Scientist: The target is the beta-lactamase hydrolase-like protein phosphatase-like domain-containing protein from Alphaproteobacteria.

Target sequence: MWPFRRRGRPRLRKIDDRFSVTGQIHPEDLPAIAEAGFRVLVCFLCDGEERGQPDFATIAAEAARLGLTARHIPVAGLPTTSQVTAFRRTLAEAEGPVLGWCRSGARARALHAMSRRPAVPGRA

Starting minibinder: MSEEEFDEFLEEYLQRLDELREEFEELVSEVKEVLRKFRNGSLTEEERAYIERRIKNFIESFEEVAEFARRRLQ

Predicted structure:
Amino acid sequence: MWPFRRRGRPRLRKIDDRFSVTGQIHPEDLPAIAEAGFRVLVCFLCDGEERGQPDFATIAAEAARLGLTARHIPVAGLPTTSQVTAFRRTLAEAEGPVLGWCRSGARARALHAMSRRPAVPGRA
Amino acid sequence: MSEEEFDEFLEEYLQRLDELREEFEELVSEVKEVLRKFRNGSLTEEERAYIERRIKNFIESFEEVAEFARRRLQ
């Protein structure tokens, strides 16, 4: 069960059978994230976006301790083509459910939708 | 609605409002950047697709919170 249903903790949103999003997480959340079955964590935050935000390196260290893969695709403002491509590759290579997060989860959700589409979709 | 049910409703509603507020704040910042780039001709098709998706997702989030409240308040 997702333990973040208490005050001040982000809600988990399942997008599909392989990807979920949430808001800001902290190192103490990772054991529960691992127990929920996530294998790959993707952070879309730049370090320093919010007061009290753990640096990605801190999350990555705890992830490594628990045998999880953590990836950092920091999106400042609008995402670039290479960031969408990097995320698409991360999803394709993941061997289990992926958890993406940003401040509210909204950036992660939108990037997931974009990752399922060509960068320049055209009708010929 | 019982007193206990109303208390639980307000707690859940507050949580959902707080999440919506954070989503809204991020969206405002992104729209400002998109507007600047659109006006100076630098907005890419991918950036446009991104913001369109963000707006649609925010509408869904807002509707979910509104429906949650509407169903409980009869």

All structures and outcomes here come from computation, with nothing measured.

The first trial is I59V, at a position in the binder's second helix that has no lasting contact with the target. True or false: this variant would outperform the starting design in predicted binding.

Colleague: False, the two would tie. Valine makes no lasting contact either, which probably explains why a smaller side chain matters little. The start remains the working design.

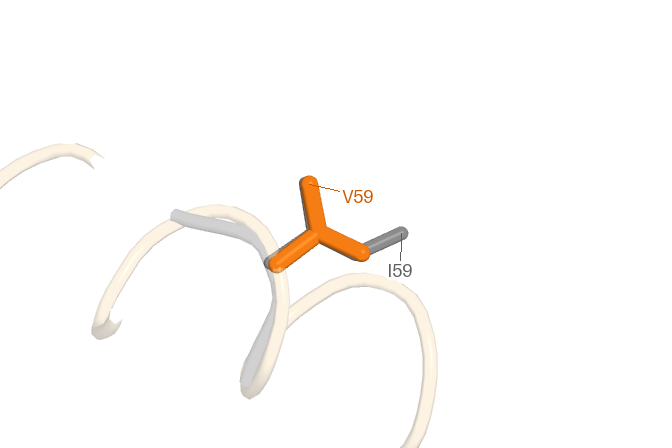
I59V, with the old side chain gray and the new one orange; target residues, blue in close-ups, are too distant to appear. Dashes in these pictures mark polar contacts in a single prediction; only those that persist from model to model count as bonds in the text.

Scientist: Binder E26, in the first helix, rests against target R103 and forms a salt bridge with R107. Does E26F weaken or strengthen binding?

Colleague: It weakens predicted binding. Phenylalanine lies against target R107 but cannot pair with its charge, and the ring seems a poor replacement for the salt bridge.

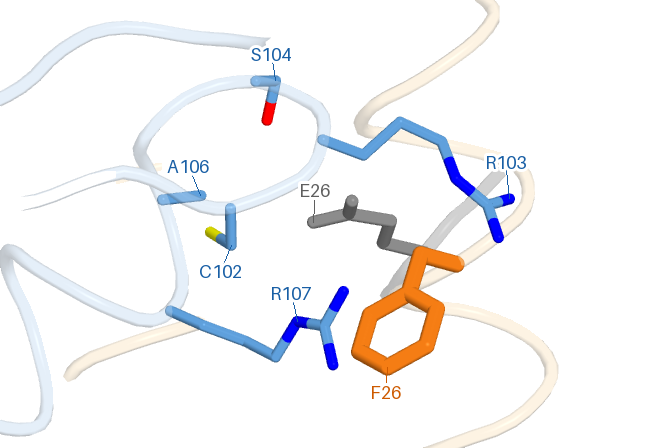
E26F beside target R103, S104, A106 and R107.

Scientist: Binder E22, a turn earlier, sits near the target's E50, another negative charge. Is E22I expected to enhance or reduce affinity?

Colleague: It is expected to enhance it greatly. Isoleucine nestles against target R103 and S104, so the gain plausibly combines relief from repulsion with new packing. Elsewhere, binder E11 pairs with target R7 and binder R16 meets target R11, while binder E26 stops leaning on target R103. This becomes the working design.

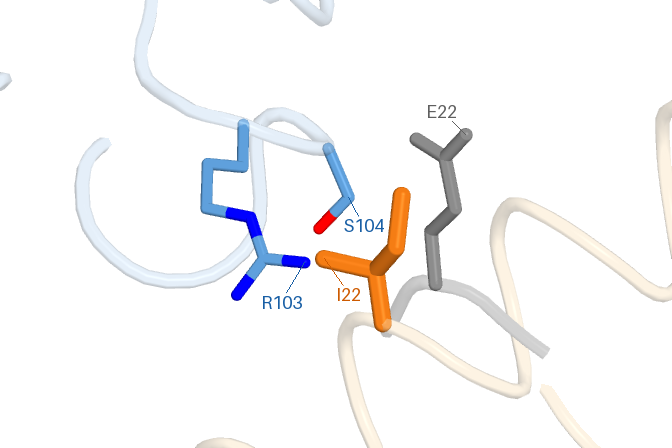
E22I beside target R103 and S104.

Scientist: Next door, binder E23 touches target A106. True or false: E23L would bind better than the working design.

Colleague: False, it is predicted to do far worse. The variant cannot be placed reliably on the target, so there are no trustworthy new contacts to explain the loss. Glutamate stays.

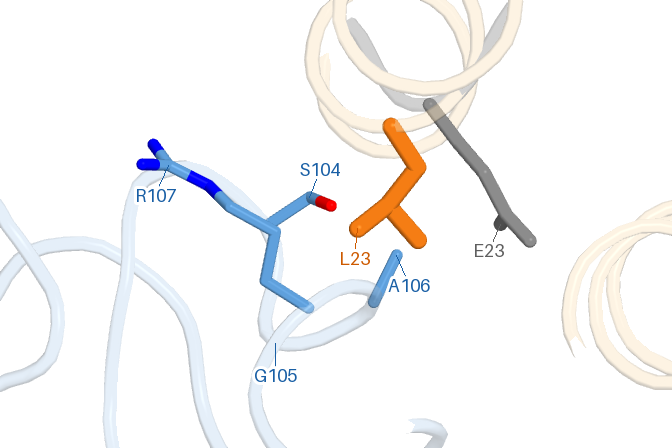
E23L, overlaid on the earlier design's pose, near target S104, G105, A106 and R107.

Scientist: Binder Q15, in the first helix, hydrogen-bonds to the backbone of target R9. Binder E47, in the second, touches target L78. Do Q15D and E47M together weaken or strengthen binding?

Colleague: They weaken it, in the prediction. Aspartate only grazes target G8, while methionine keeps the contact with target L78, joined by binder K37. Losing the backbone hydrogen bond may be the cost, but the pair doesn't isolate either substitution. Neither is kept.

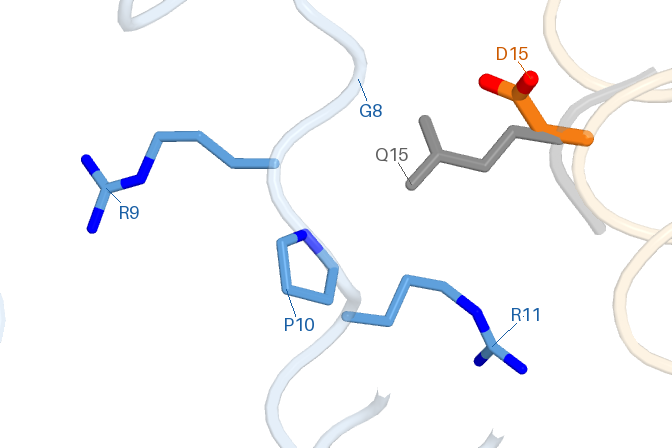
Q15D beside target G8, R9, P10 and R11.

Scientist: Binder E30, in the first helix, also lies against target L78. Is E30L expected to be affinity-enhancing or affinity-reducing?

Colleague: It is expected to be enhancing. Leucine covers target G77 as well as L78, and a nonpolar side chain probably suits this patch better than a carboxylate, which is costly to strip of water. Binder Y50 also reaches target L111, and binder S61 hydrogen-bonds to target R109. E30L joins the working design.

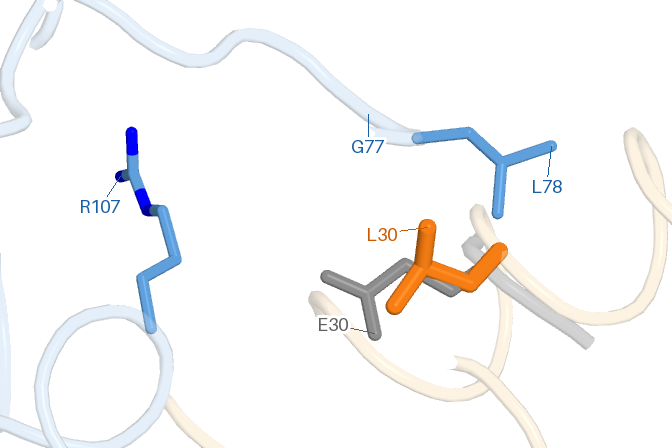
E30L beside target G77, L78 and R107.

Scientist: Binder E19, in the first helix, lies along target R11 and forms a salt bridge with it. True or false: E19D would outperform the working design.

Colleague: False, they are predicted to be about even. The shorter aspartate gives up target R11 and touches S104 instead. Perhaps the new contact compensates, or that bridge contributes little. The binder keeps E19.

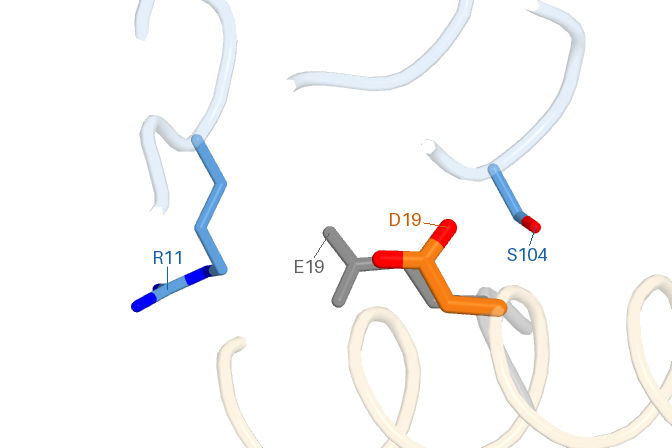
E19D with target R11 and S104.

Scientist: Binder E26 now sits near the like-charged target E49 while bridging to R107. Does E26Q weaken or strengthen binding?

Colleague: It sharply weakens modelled binding. Glutamine merely brushes target R103 and R107. Packing is also lost between binder E19 and target R11, and between binder I22 and target S104. Glutamine is nearly glutamate's size but neutral, which suggests the negative charge is what matters here.

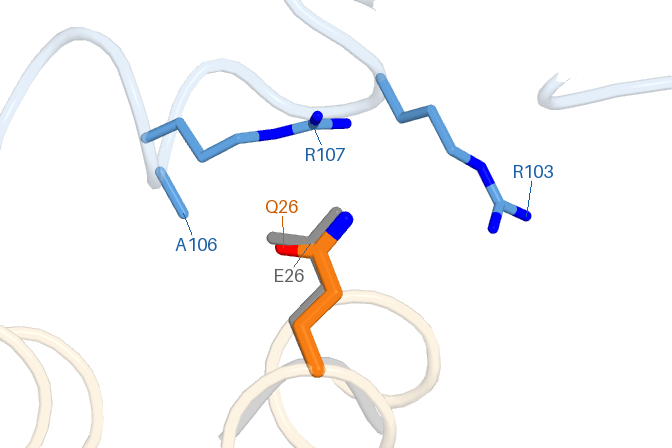
E26Q beside target R103, A106 and R107.

Scientist: E47R changes the second-helix glutamate that touches target L78. Should it raise or lower affinity?

Colleague: It is expected to lower it. Arginine still touches target L78 and adds a hydrogen bond to the backbone of P79, while binder K37 also meets target L78. These contacts don't explain the decline, though extra positive charge may be unwelcome near such an arginine-rich target. The substitution is dropped.

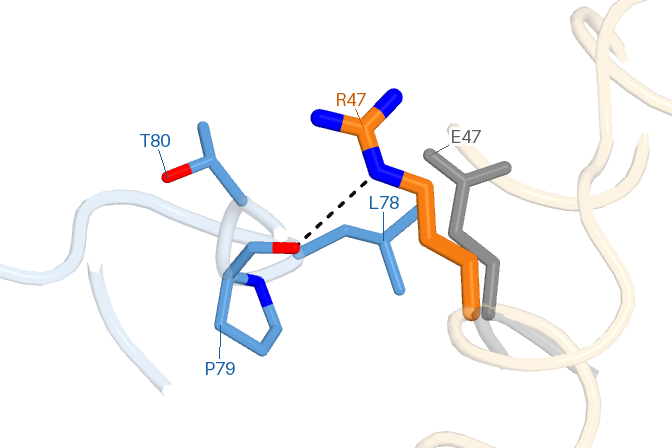
E47R beside target L78, P79 and T80.

Scientist: In the first helix, E26R replaces the glutamate near target E49 and R107, and E33F replaces one touching target L78. True or false: together they would beat the working design.

Colleague: False, predicted binding is far poorer. Phenylalanine retains the contact with target L78. Arginine bridges to target E49 but sits close to the positive R103 and R107. Binder R54 also presses toward target R107, and binder E19 loses its bridge to target R11. Repulsion is a plausible cause, although the two substitutions' effects can't be separated.

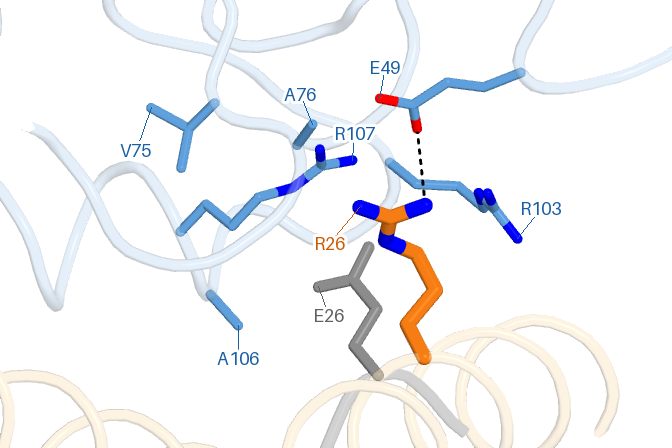
E26R among target E49, V75, A76, R103, A106 and R107.

Scientist: E26V puts a small, branched side chain in place of that same partner of target R107. Does it weaken or strengthen binding?

Colleague: It is predicted to weaken it severely. No dependable bound arrangement emerges, so contacts offer no explanation. Valine cannot form the salt bridge, which fits the other results at this position.

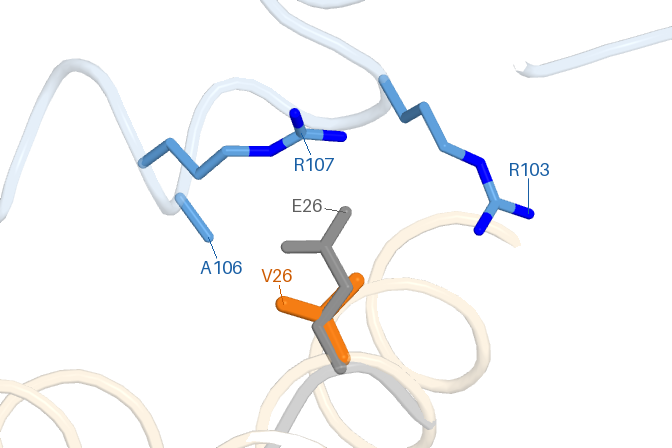
E26V, overlaid on the earlier design's pose, near target R103, A106 and R107.

Scientist: In the second helix, binder E46 touches and hydrogen-bonds to target T81, while binder Y50 sits among target P79, A110, L111 and M114. Are E46H and Y50L together expected to enhance or reduce affinity?

Colleague: They are expected to reduce it. Histidine touches target T80 and T81 and hydrogen-bonds to the backbone of P79. Leucine reaches target L78 and P79 but misses A110, L111 and M114. Losing the tyrosine's reach may be responsible, though histidine could contribute. Neither is carried forward.

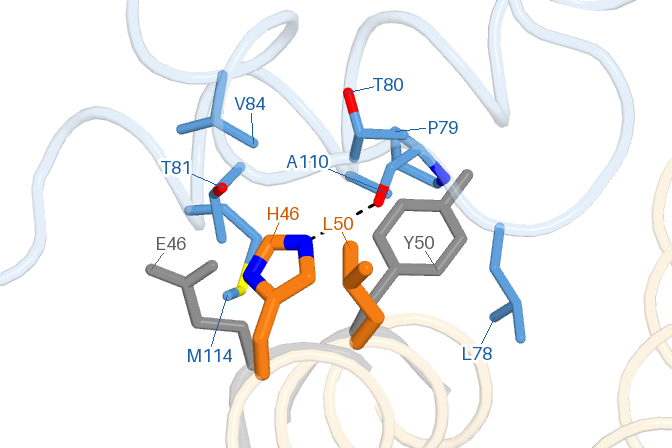
Y50L and E46H with target L78, P79, T80, T81, A110 and M114.

Scientist: E46L replaces that partner of target T81, and R53I replaces a second-helix arginine resting on target A110 and A113. True or false: the pair would outperform the working design.

Colleague: True, it is predicted to bind better. Leucine gives up the hydrogen bond but contacts target P79, T80, T81 and M114. Isoleucine keeps target A110 and A113 and adds M114. Binder N57 gains a backbone hydrogen bond with target R109, while binder E19 loses packing against target R11. Broader nonpolar coverage around target M114 probably helps, though neither substitution can be credited alone. Both enter the working design.

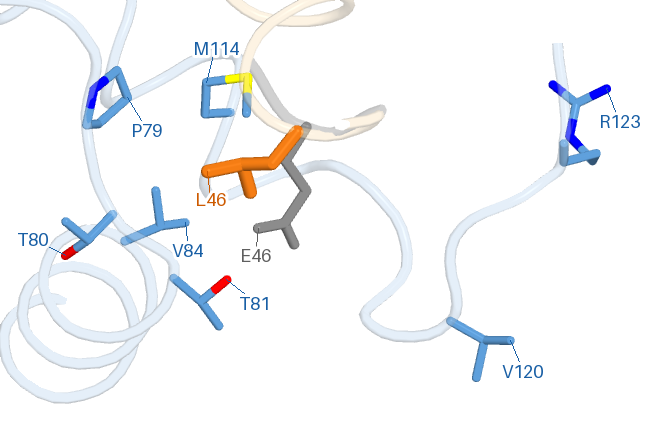
E46L beside target P79, T80, T81, V84 and M114.

Scientist: Binder E26 still pairs with target R107, near E49. Does the bulky substitution E26W weaken or strengthen binding?

Colleague: It greatly weakens computed binding. Tryptophan lies against target A76 and R107, and binder Y50 picks up target L78. However, binder Q15 slips off target R11, and binder N57 loses its backbone hydrogen bond. Added surface apparently cannot replace the charge pairing, so glutamate remains.

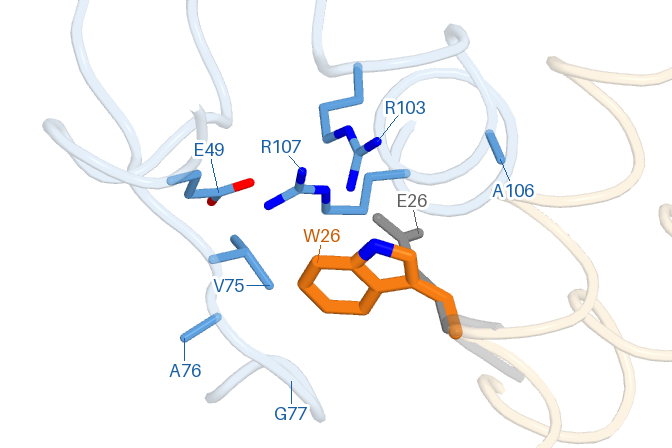
E26W among target E49, A76, G77, R103 and R107.

Scientist: Binder E12, in the first helix, has no persistent target contact, and binder E47 touches target L78. Are E12D and E47Q together expected to be enhancing or reducing?

Colleague: They are expected to be neither. Aspartate just skims target R11, and glutamine keeps the contact with target L78, which binder K37 also reaches. These conservative substitutions seem to preserve the interface, and the working design is unchanged.

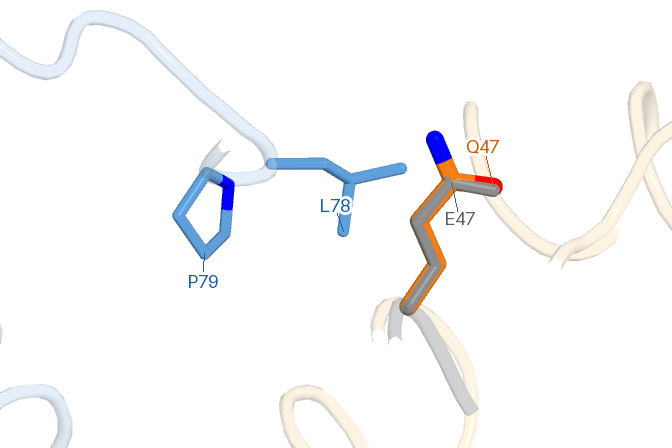
E47Q beside target L78 and P79.

Scientist: Y50E removes the binder's ring from among target P79, A110, L111 and M114. True or false: this would improve on the working design.

Colleague: False, it is predicted to underperform. Glutamate touches target L78, P79 and M114 but no longer A110 or L111. Among other shifts, binder L46 trades target P79 for V84. As with leucine here, reach is lost, suggesting that this nonpolar patch prefers a large aromatic side chain.

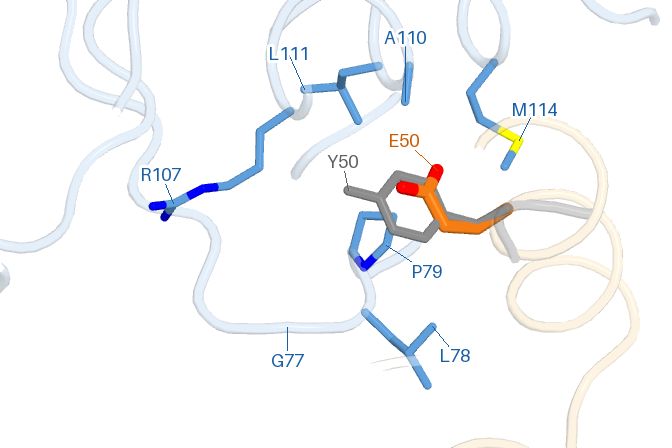
Y50E among target L78, P79, A110, L111 and M114.

Scientist: Binder E60, in the second helix, forms a salt bridge with target R109. Does E60R weaken or strengthen binding?

Colleague: Neither, predicted binding holds about steady. Arginine lies against target R109 despite their like charges, and binder N57 loses its backbone hydrogen bond. The contacts don't account for this tolerance, although water may screen the charges. The binder keeps E60.

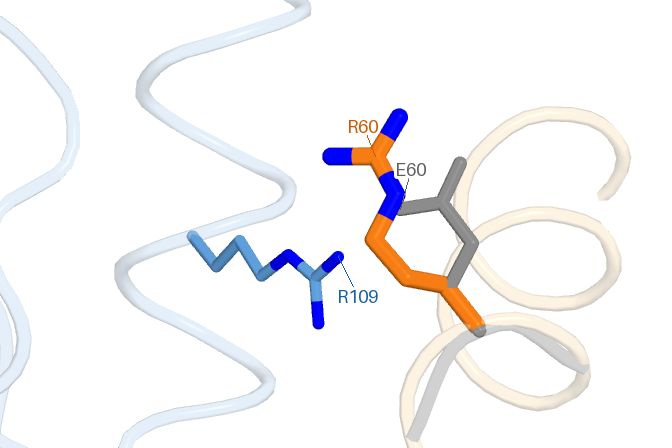
E60R beside target R109.

Scientist: Binder D7, early in the first helix, makes no sustained contact with the target. Is D7E expected to enhance or reduce affinity?

Colleague: No real change is expected. Glutamate finds no stable partner either, which likely explains the tie, even though binder Q15 loses its packing against target R11. D7E is not kept.

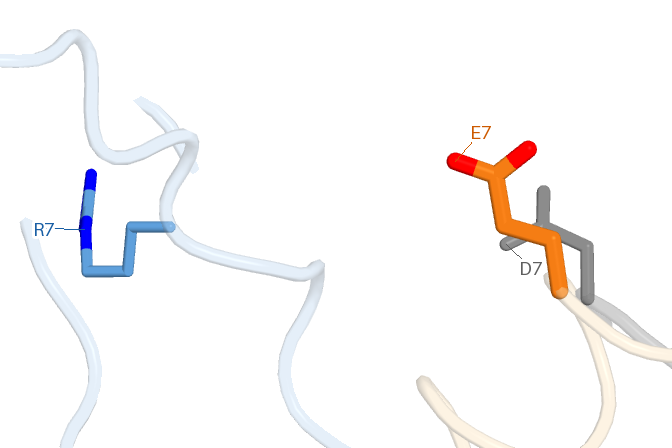
D7E with target R7.

Scientist: Which design is best overall?

Colleague: The one carrying E22I, E30L, E46L and R53I, which is predicted to bind far better than the start.

Its sequence: MSEEEFDEFLEEYLQRLDELRIEFEELVSLVKEVLRKFRNGSLTELERAYIEIRIKNFIESFEEVAEFARRRLQ

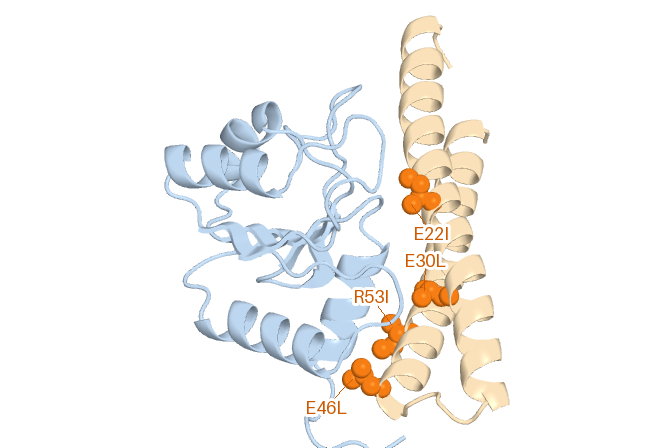
The final complex, with the target pale blue, the binder pale orange and the side chains changed by E22I, E30L, E46L and R53I as orange spheres.

Scientist: What does this target want from a binder?

Colleague: The predictions favor nonpolar packing together with a well-placed negative charge. On the binder's first helix, that means isoleucine at 22 against target R103 and S104, leucine at 30 against target G77 and L78, and glutamate at 26 paired with target R107. On the second, they favor tyrosine at 50, spanning target P79, A110, L111 and M114. Flanking it are leucine at 46 and isoleucine at 53, supported only as a pair.

They argue most consistently against replacing binder E26, where neutral, nonpolar and aromatic side chains all fare worse, as does arginine in a double substitution. They also disfavor glutamate at binder position 22 near target E50, the binder substitutions E23L and E47R, a smaller side chain at binder position 50, and Q15D combined with E47M.

Not every salt bridge appears essential, since those of binder E19 and E60 can be lost with little predicted effect. Conservative substitutions away from the interface, at binder positions 7 and 59, offer no predicted gain.